Designing an antibody against a TrmB domain protein

A lysine projects from a helix of the target into a cluster of acidic side chains on the starting antibody. That target is the transcription regulator TrmB N-terminal domain-containing protein from a Thermoprotei archaeon, and the binder is an antibody Fv. Every structure and verdict here comes from prediction, and no affinity has been measured.

Target sequence: MGEKSMTIPTDENKNKRDIDKLQLIKCIYNLNDLDIKVYKALTELRGATVKELAEKLNYSRSSIQKSLYKLISHKLVERKKILGKRNYKYLYYPLPFTISPEIKKAAKEILGIEL

Starting design: VH: QVQLTESGPGLVAPSQSLSITCTVSGFSLTDDDVHWVRQPPGKGLEWLVVIEDDGSTSYNSALKSRLSISKDNSKSQVFLKMNSLQTDDTAMYYCARPGGDDYWGQGTTLTVSS VL: DIELTQSPATLSVTPGDSVSLSCRASQSVRAYLHWYQQKSHESPRLLIKYANDRMSGIPSRFSGSGSGTDFTLSINSVETEDFGMYFCQQSYASSWTFGGGTKLEIK

Folding the sequences together gives this model.
């Protein structure tokens, strides 16, 4: 809760603050707009396949897969293999992240942002 | 432009088998899934089966023993077979690519009657 | 299988009224719930994907909400072109299911 807010957060206000936090994460991890959309979609769906993410976001499966690999490399997403009858597929899940004290300090000192 | 077109026999006697073909254009069967959905006259939609881009299939559990699906990627055709037809299998049969941009055929009517 | 129960079965309204259609799942489908419209003698048309994502070309008077087991399709200020059948459909399970439908009809 920033000192600028006089109101109890609503669902809309909470979403805006989560979006602001995601924009900071975007800068920290050198993510693009698609990477943020993928992470948000995984949070809303509570896990998804590449096919489902591509359908929800209207992107190619290959673009989604590239984004997922990047998010996994930053430990923002994990995946689990699910056994099917003949094939397996991966379900991708968002990982919670913890903003380190060092990042909180830097955000406040450099950007004036209270995390 | 994406199109799906169903073709089938129209009228079939009870206990016989249904074979219907979905011909697709504007996309490759190696890139997208195709579903079959039916609708009895004046009733709701019933999902039947999917064949995925990689050939994997999933079936309506209540109908699984009577259904099979296959495809020929090079001919852009998907084939639905249903065995042991009864009069309550009378319905409009649709093929669809319902993900993303949502495409449906116009449907083909099957009447099961002596 | 995941059963989807739609209510009411029929909504009789006057153009200009606002309505809500309910879809309840027998178990959580998270956000894997979609809404279709079907007008007389037409194929179904996807209105809302993934609970609340309106398809391109669908009027803003249509909106979806909900998560888990309880979902709502809202139509603000019904127009004459909106009369027809509405179905929910879940894609969470490998065996997809449709709800029984809600008929939106003129009073």
């Amino acid at each position: 809760m920033g000192e600028k807010s006089m109101t109890i957060p609503t669902d809309e206000n909470k979403n805006k603050r989560d979006i602001d936090k995601l924009q900071l994460i975007k800068c920290i991890y050198n993510l693009n707009d698609l990477d943020i959309k993928v992470y948000k979609a995984l949070t809303e769906l509570r896990g998804a396949t590449v096919k489902e993410l591509a359908e929800k976001l209207n992107y190619s499966r290959s673009s989604i897969q590239k984004s997922l690999y990047k998010l996994i490399s930053h430990k923002l997403v994990e995946r689990k293999k699910i056994l099917g009858k003949r094939n397996y597929k991966y379900l991708y899940y968002p990982l919670p992240f913890t903003i380190s004290p060092e990042i909180k300090k830097a955000a406040k000192e450099i950007l004036g942002i209270e995390l | 432009q994406v199109q799906l077109t169903e073709s089938g026999p129209g009228l079939v006697a009870p206990s016989q088998s249904l074979s219907i073909t979905c011909t697709v254009s504007g996309f490759s069967l190696t890139d997208d899934d195709v579903h079959w959905v039916r609708q009895p006259p004046g009733k709701g939609l019933e999902w039947l089966v999917v064949i995925e881009d990689d050939g994997s299939t999933s079936y309506n559990s209540a109908l699984k023993s009577r259904l099979s699906i296959s495809k020929d990627n090079s001919k852009s055709q998907v084939f639905l077979k249903m065995n042991s037809l009864q009069t309550d299998d009378t319905a409009m049969y649709y093929c669809a690519r319902p993900g993303g941009d949502d495409y449906w055929g116009q449907g083909t009517t099957l009447t099961v009657s002596s | 299988d995941i059963e989807l129960t739609q209510s009411p079965a029929t909504l009789s309204v006057t153009p200009g009224d606002s309505v809500s259609l309910s879809c309840r799942a027998s178990q959580s489908v998270r956000a894997y719930l979609h809404w279709y419209q079907q007008k007389s003698h037409e194929s179904p048309r996807l209105l809302i994907k993934y609970a609340n994502d309106r398809m391109s070309g669908i009027p803003s008077r249509f909106s979806g909400s909900g998560s888990g087991t309880d979902f709502t399709l809202s139509i603000n200020s019904v127009e004459t072109e909106d009369f027809g059948m509405y179905f929910c459909q879940q894609s969470y399970a490998s065996s997809w299911t449709f709800g029984g439908g809600t008929k939106l009809e003129i009073k």

Antibody residues are marked HC for the heavy chain or LC for the light chain and are numbered sequentially along each, rather than by an antibody scheme. Unmarked residues are the target's. The heavy chain meets that lysine, K51, along with R61 and the loop around K85. The light chain covers L45 to G47 and E52 to N58. Each variant adds one mutation to the parent, the best design so far.

LC D53, in CDR-L2, forms a salt bridge with target K56. What happens when LC D53->Y replaces the acid with an aromatic ring?

Result: The modelled interface deteriorates, and the parent stays. The tyrosine only grazes K56. HC D54 loses its hydrogen bond to N87, although new ones reach K85 and L45. The ring probably offers too little in return for the salt bridge.

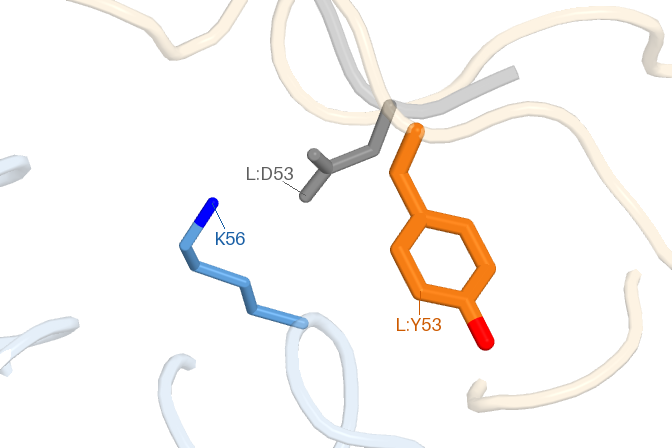
LC D53->Y beside target K56, with the old side chain in gray, the new one in orange and the target in blue. Dashes in these pictures mark polar contacts in a single prediction; a bond that most other predictions lack is treated as absent in the text.

HC S56, in CDR-H2, makes only light contact with target N87. How does an acid fare here, in HC S56->D?

Result: This variant outperforms the parent in silico and takes its place. The aspartate brushes G84, K85, R86 and K89, while HC D54 gains a salt bridge with K89. Negative charge likely suits this basic stretch even without close contact.

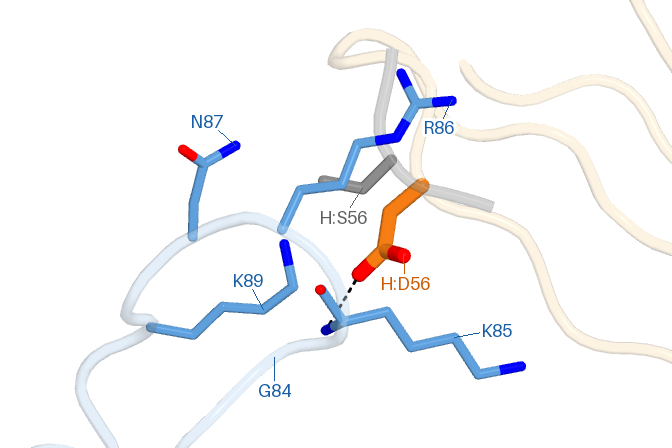
HC S56->D with target G84, K85, R86, N87 and K89.

Return to LC D53 and its salt bridge with target K56. What does a branched hydrocarbon do, in LC D53->I?

Result: The prediction is about level, so the aspartate remains. Isoleucine rests against K56. Lysine has a long nonpolar stem, and packing against it may make up for the lost charge pair.

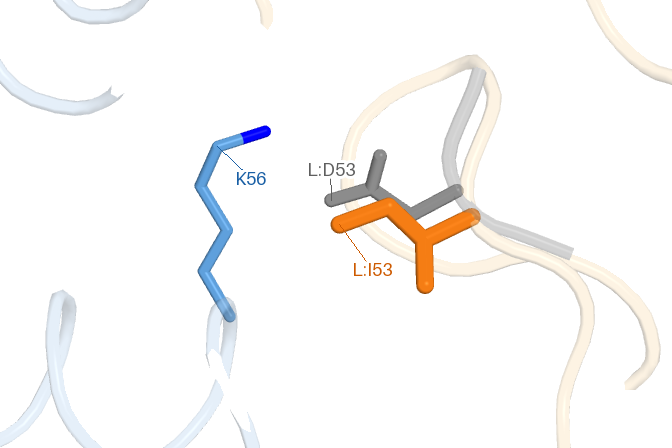
LC D53->I next to target K56.

HC G100, in CDR-H3, lies just within reach of target E55 and N58. What comes of adding a methyl group with HC G100->A?

Result: The variant roughly ties with the parent and is set aside. Alanine packs against E55, and LC R30 gains a hydrogen bond to the L45 backbone, but these additions appear to count for little.

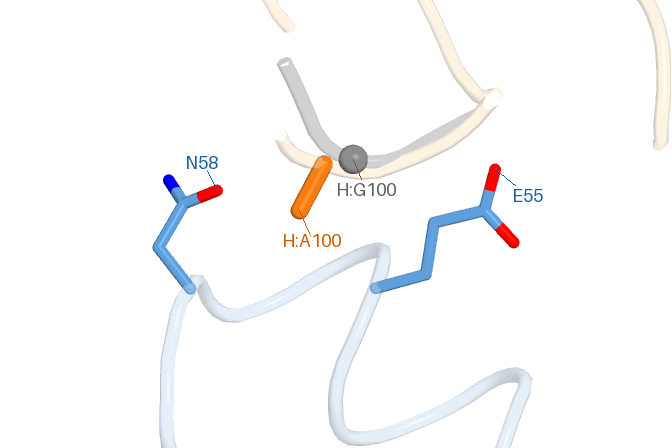
HC G100->A with target E55 and N58.

Another glycine, HC G55 in CDR-H2, skims target R86. What if HC G55->N gives it a polar side chain?

Result: The modelled interaction is essentially unchanged, and glycine stays. Asparagine finds no lasting partner on the target, which suggests that the original touch contributes little.

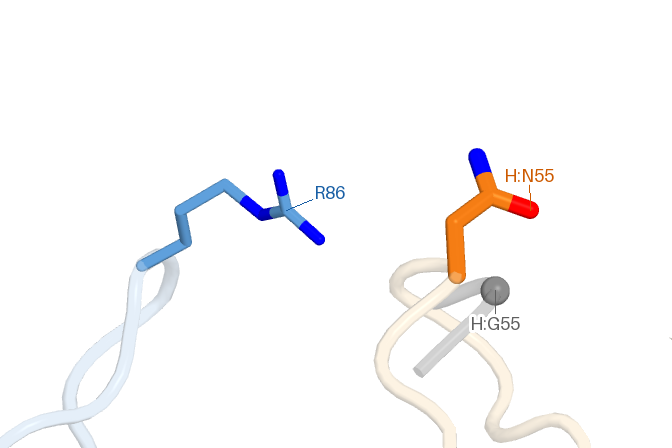
HC G55->N near target R86.

HC S58, in the same loop, has a glancing contact with target K85. Does removing its side chain with HC S58->G matter?

Result: By the score the two are about equal, and the parent is retained. Glycine has no consistent target contact, so the serine is probably peripheral.

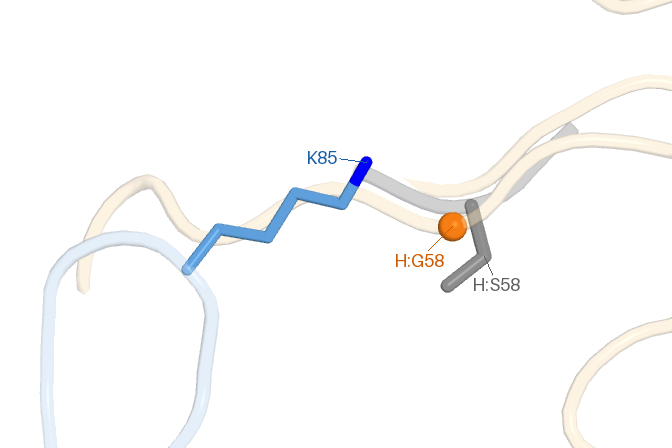
HC S58->G near target K85.

HC E52, also in CDR-H2, forms salt bridges with target K51 and K89. How does the interface respond to HC E52->Y?

Result: The variant comes out behind in the prediction and is dropped. Tyrosine makes no stable contact, and the bridge from HC D54 to K89 also disappears. HC K64 no longer sits near the like charge of K85, but that relief apparently cannot offset the missing charge pairs.

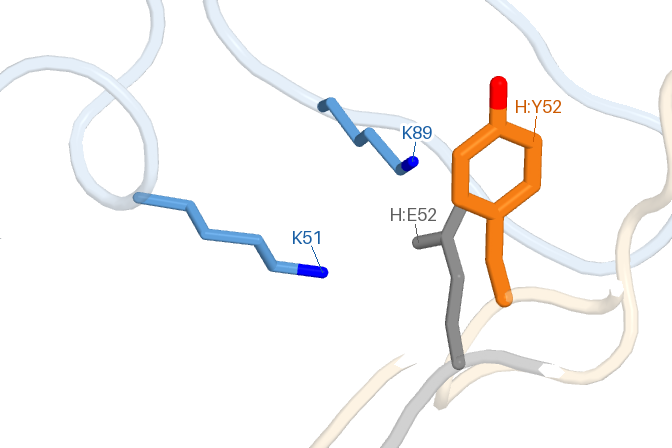
HC E52->Y with target K51 and K89.

Its neighbor HC D53 pairs with target K51 and R61. What follows from reversing the charge with HC D53->R?

Result: The modelled interaction gets much weaker, and the parent stands. Arginine lies against R61, positive beside positive, and the antibody shifts on the target. HC D31 loses its hydrogen bond to R61, HC E52 its bridge to K51, and HC D54 its bridge to K89. The cost may lie in this wider disturbance.

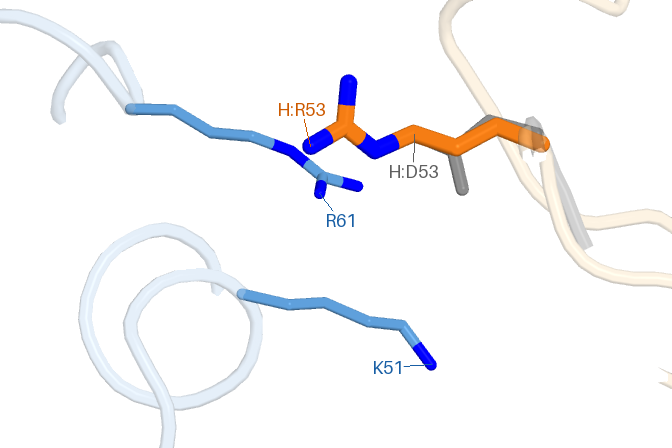
HC D53->R with target K51 and R61.

HC D31, in CDR-H1, hydrogen bonds to target R61 through its own backbone. What does a longer acid do, in HC D31->E?

Result: Little changes in silico, and the mutation is not kept. Glutamate preserves the bond, as one might expect when the main chain makes the contact.

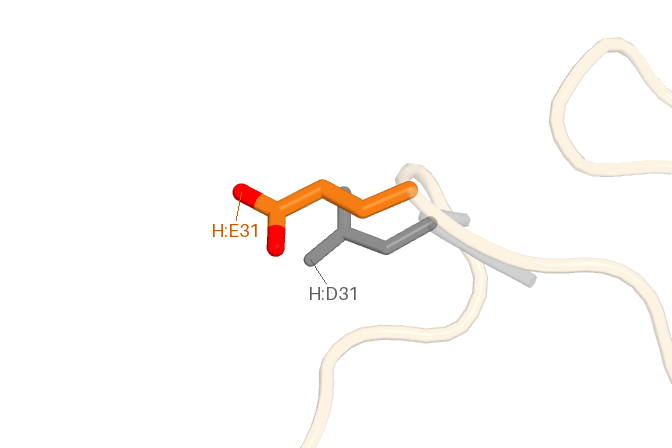
HC D31->E, with no target residue close enough to be drawn.

LC S95, in CDR-L3, has no regular contact with the target. What is the effect of LC S95->T?

Result: The variant is about even with the parent in the prediction, so serine stays. Threonine does not engage the target either, presumably because the position is too distant.

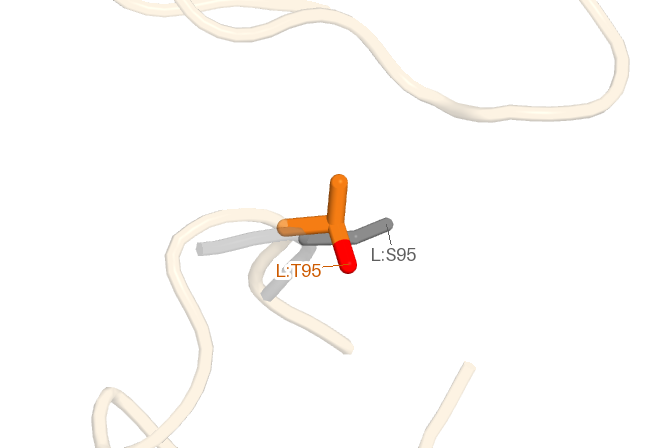
LC S95->T, with no target residue near enough to show.

LC Y50, in CDR-L2, lies against target L45, E55 and K56 and hydrogen bonds to E55. How does a small acid compare, in LC Y50->D?

Result: It is far inferior by the score and is discarded. No reliable binding arrangement emerges, so new contacts cannot be described. Plausibly, the mutation removes a broad packing surface while bringing negative charge close to E55.

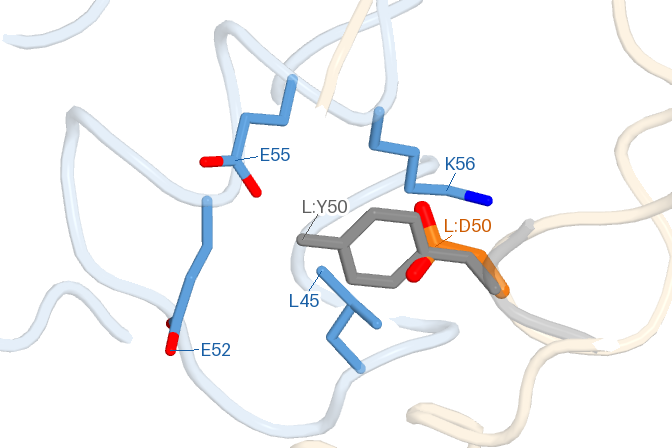
LC Y50->D, overlaid on the parent's pose, with target L45, E52, E55 and K56.

The framework residue LC K49 hydrogen bonds to target N58 and the backbone of E55. What happens with the nonpolar replacement LC K49->L?

Result: The modelled interface deteriorates sharply, and lysine is retained. The antibody's placement becomes uncertain. A leucine side chain cannot donate hydrogen bonds, so the likely loss is a polar anchor at the end of the target helix.

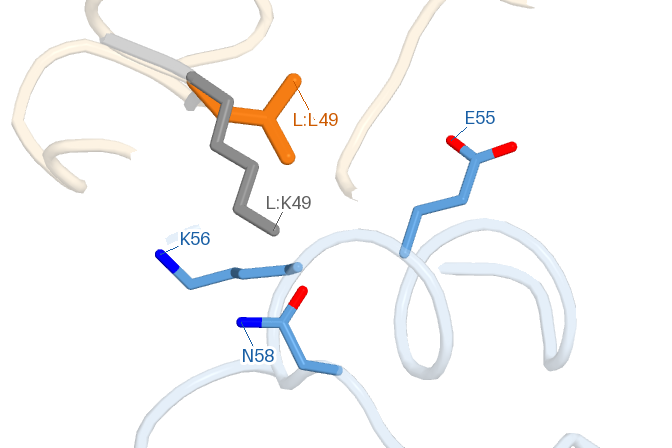
LC K49->L, overlaid on the parent's pose, with target E55, K56 and N58.

HC D33, in CDR-H1, both packs against target K51 and forms a salt bridge with it. Where does HC D33->Y lead?

Result: The variant falls far behind in the prediction and goes no further. Its position on the target cannot be assigned with confidence. Tyrosine removes a charge partner of K51 and may also be too bulky for this spot.

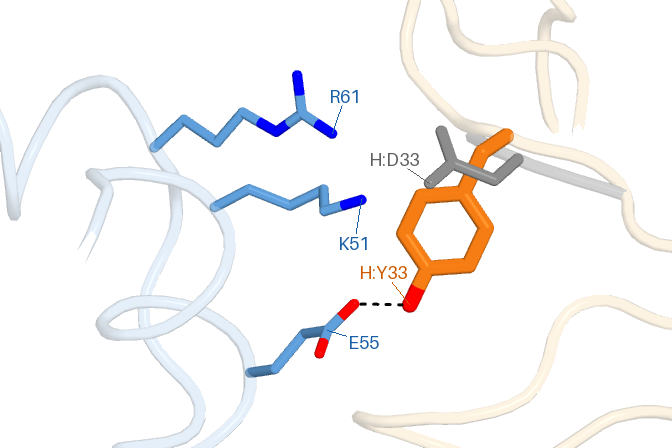
HC D33->Y with target K51, E55 and R61.

LC Y32, in CDR-L1, rests on target L45 and E52, with hydrogen bonds to E52 and the G47 backbone. What does LC Y32->R make of these surroundings?

Result: The modelled interface improves, and this variant becomes the parent. Arginine keeps the packing on L45, hydrogen bonds to the backbones of L45 and G47, and forms a salt bridge with target E52. It seems to do much of the tyrosine's work while adding a complementary charge.

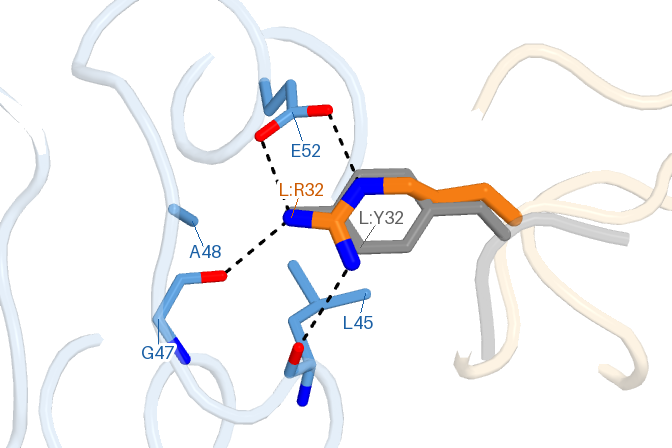
LC Y32->R with target L45, G47, A48 and E52.

Consider again LC Y50, with its packing on target L45, E55 and K56 and its hydrogen bond to E55. What about a hydrophobic substitute, LC Y50->L?

Result: It underperforms by a wide margin in silico, so tyrosine stays. Leucine still meets E55 and K56 but loses L45 and the hydrogen bond. LC R32 lets go of L45, and LC R30 stops packing on R46. New polar contacts to E55, R61 and N87 do not compensate. Since aspartate also fares poorly, the ring's reach and its hydroxyl may be what this position needs.

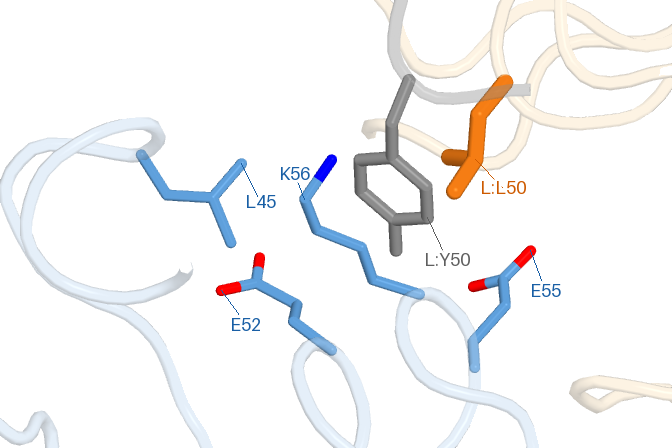
LC Y50->L with target L45, E52, E55 and K56.

HC D53 still bridges target K51 and R61. How does lysine behave there, in HC D53->K?

Result: The modelled interaction holds about steady, and the parent is kept. Lysine sits near the like charge of R61, and HC E52 loses its bridge to K51, while the light chain gains packing on target E52, E55 and K56. That packing may compensate, but the contacts do not fully explain the contrast with arginine, which was tried in a different parent. Charge reversal alone cannot account for both outcomes.

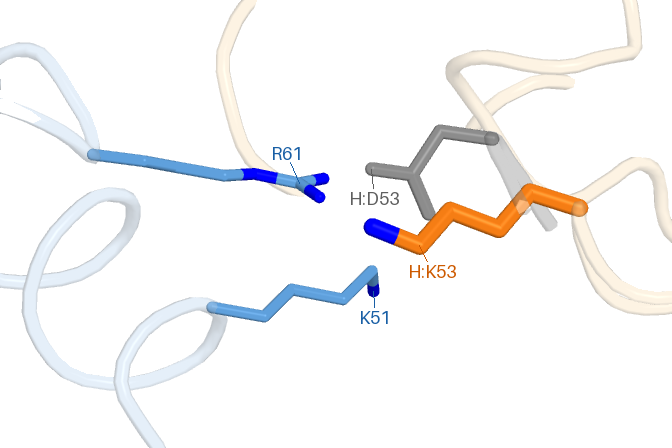
HC D53->K with target K51 and R61.

On the other chain, LC D53 retains its salt bridge with target K56. What does a small, neutral, polar residue bring, in LC D53->T?

Result: The variant is superior by the score and becomes the parent. Threonine hydrogen bonds to K56, and LC N52 now does too. LC K49 gains packing on E55, and LC Y50 on target E52. Compared with tyrosine and isoleucine, a compact side chain that can hydrogen bond may let this loop settle closer.

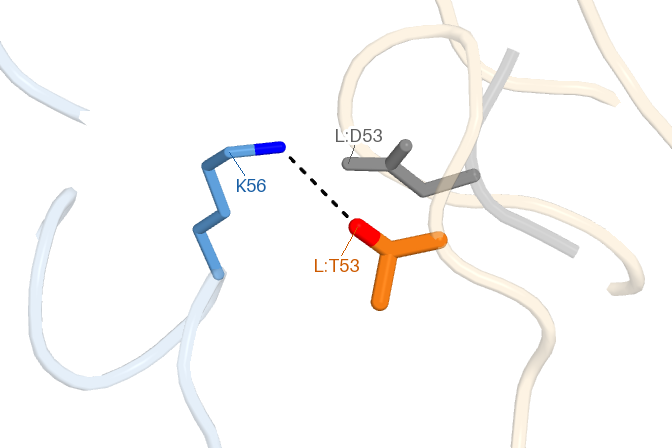
LC D53->T beside target K56.

HC T57, in CDR-H2, uses its backbone to hydrogen bond with target K85. What changes with HC T57->I?

Result: Neither design clearly leads in the prediction, and threonine stays. Isoleucine makes only faint contact with K85 and the hydrogen bond is gone, suggesting that this bond carries little weight.

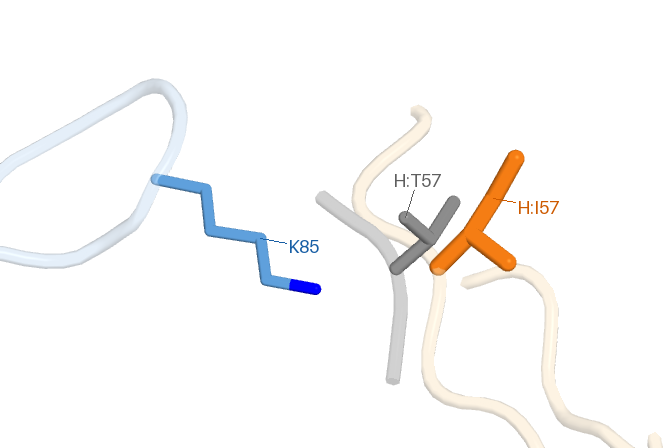
HC T57->I near target K85.

The best design overall carries HC S56->D + LC Y32->R + LC D53->T. It comes out far ahead of the starting design in the prediction, with moderate confidence in its modelled interface.

Final design: VH: QVQLTESGPGLVAPSQSLSITCTVSGFSLTDDDVHWVRQPPGKGLEWLVVIEDDGDTSYNSALKSRLSISKDNSKSQVFLKMNSLQTDDTAMYYCARPGGDDYWGQGTTLTVSS VL: DIELTQSPATLSVTPGDSVSLSCRASQSVRARLHWYQQKSHESPRLLIKYANTRMSGIPSRFSGSGSGTDFTLSINSVETEDFGMYFCQQSYASSWTFGGGTKLEIK

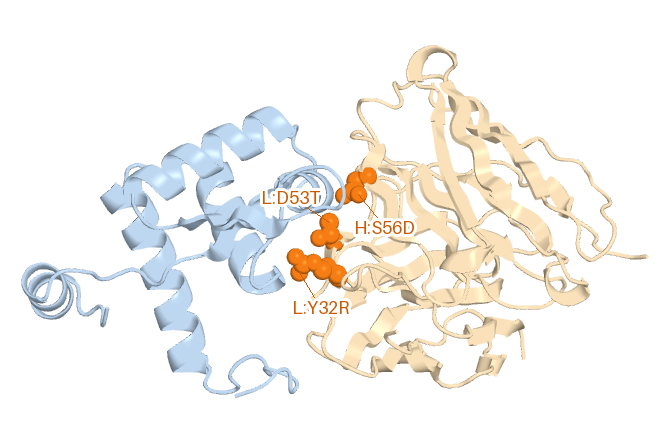
The final complex, with the target in pale blue, the antibody in pale orange and the side chains of HC S56->D + LC Y32->R + LC D53->T as orange spheres.

What, then, does this target want from a binder? Opposite its basic surface of K51, R61, K85 and K89, the predictions favor acids. HC D33, HC E52 and HC D53 surround K51, with HC E52 also reaching K89 and HC D53 reaching R61. In the final model, HC D56 forms a salt bridge with K89, packs against K85 and hydrogen bonds to the K85 backbone.

From target L45 to N58, the predictions favor a mixture of packing and hydrogen bonding. That means arginine at LC 32 for target E52 and the nearby backbone, lysine at LC 49 for N58 and the E55 backbone, and tyrosine at LC 50 to span L45, E52, E55 and K56. At LC 53, threonine is preferred to aspartate, so a target lysine does not always call for an acid.

The predictions argue against tyrosine at HC 33, HC 52 or LC 53, arginine at HC 53, leucine at LC 49, and either aspartate or leucine at LC 50. The mutations tried at HC 31, HC 55, HC 57, HC 58, HC 100 and LC 95 make little difference. Overall, the predictions favor keeping the acidic cluster and the light chain's lysine and tyrosine anchors, then matching the surrounding side chains to the target in both charge and size.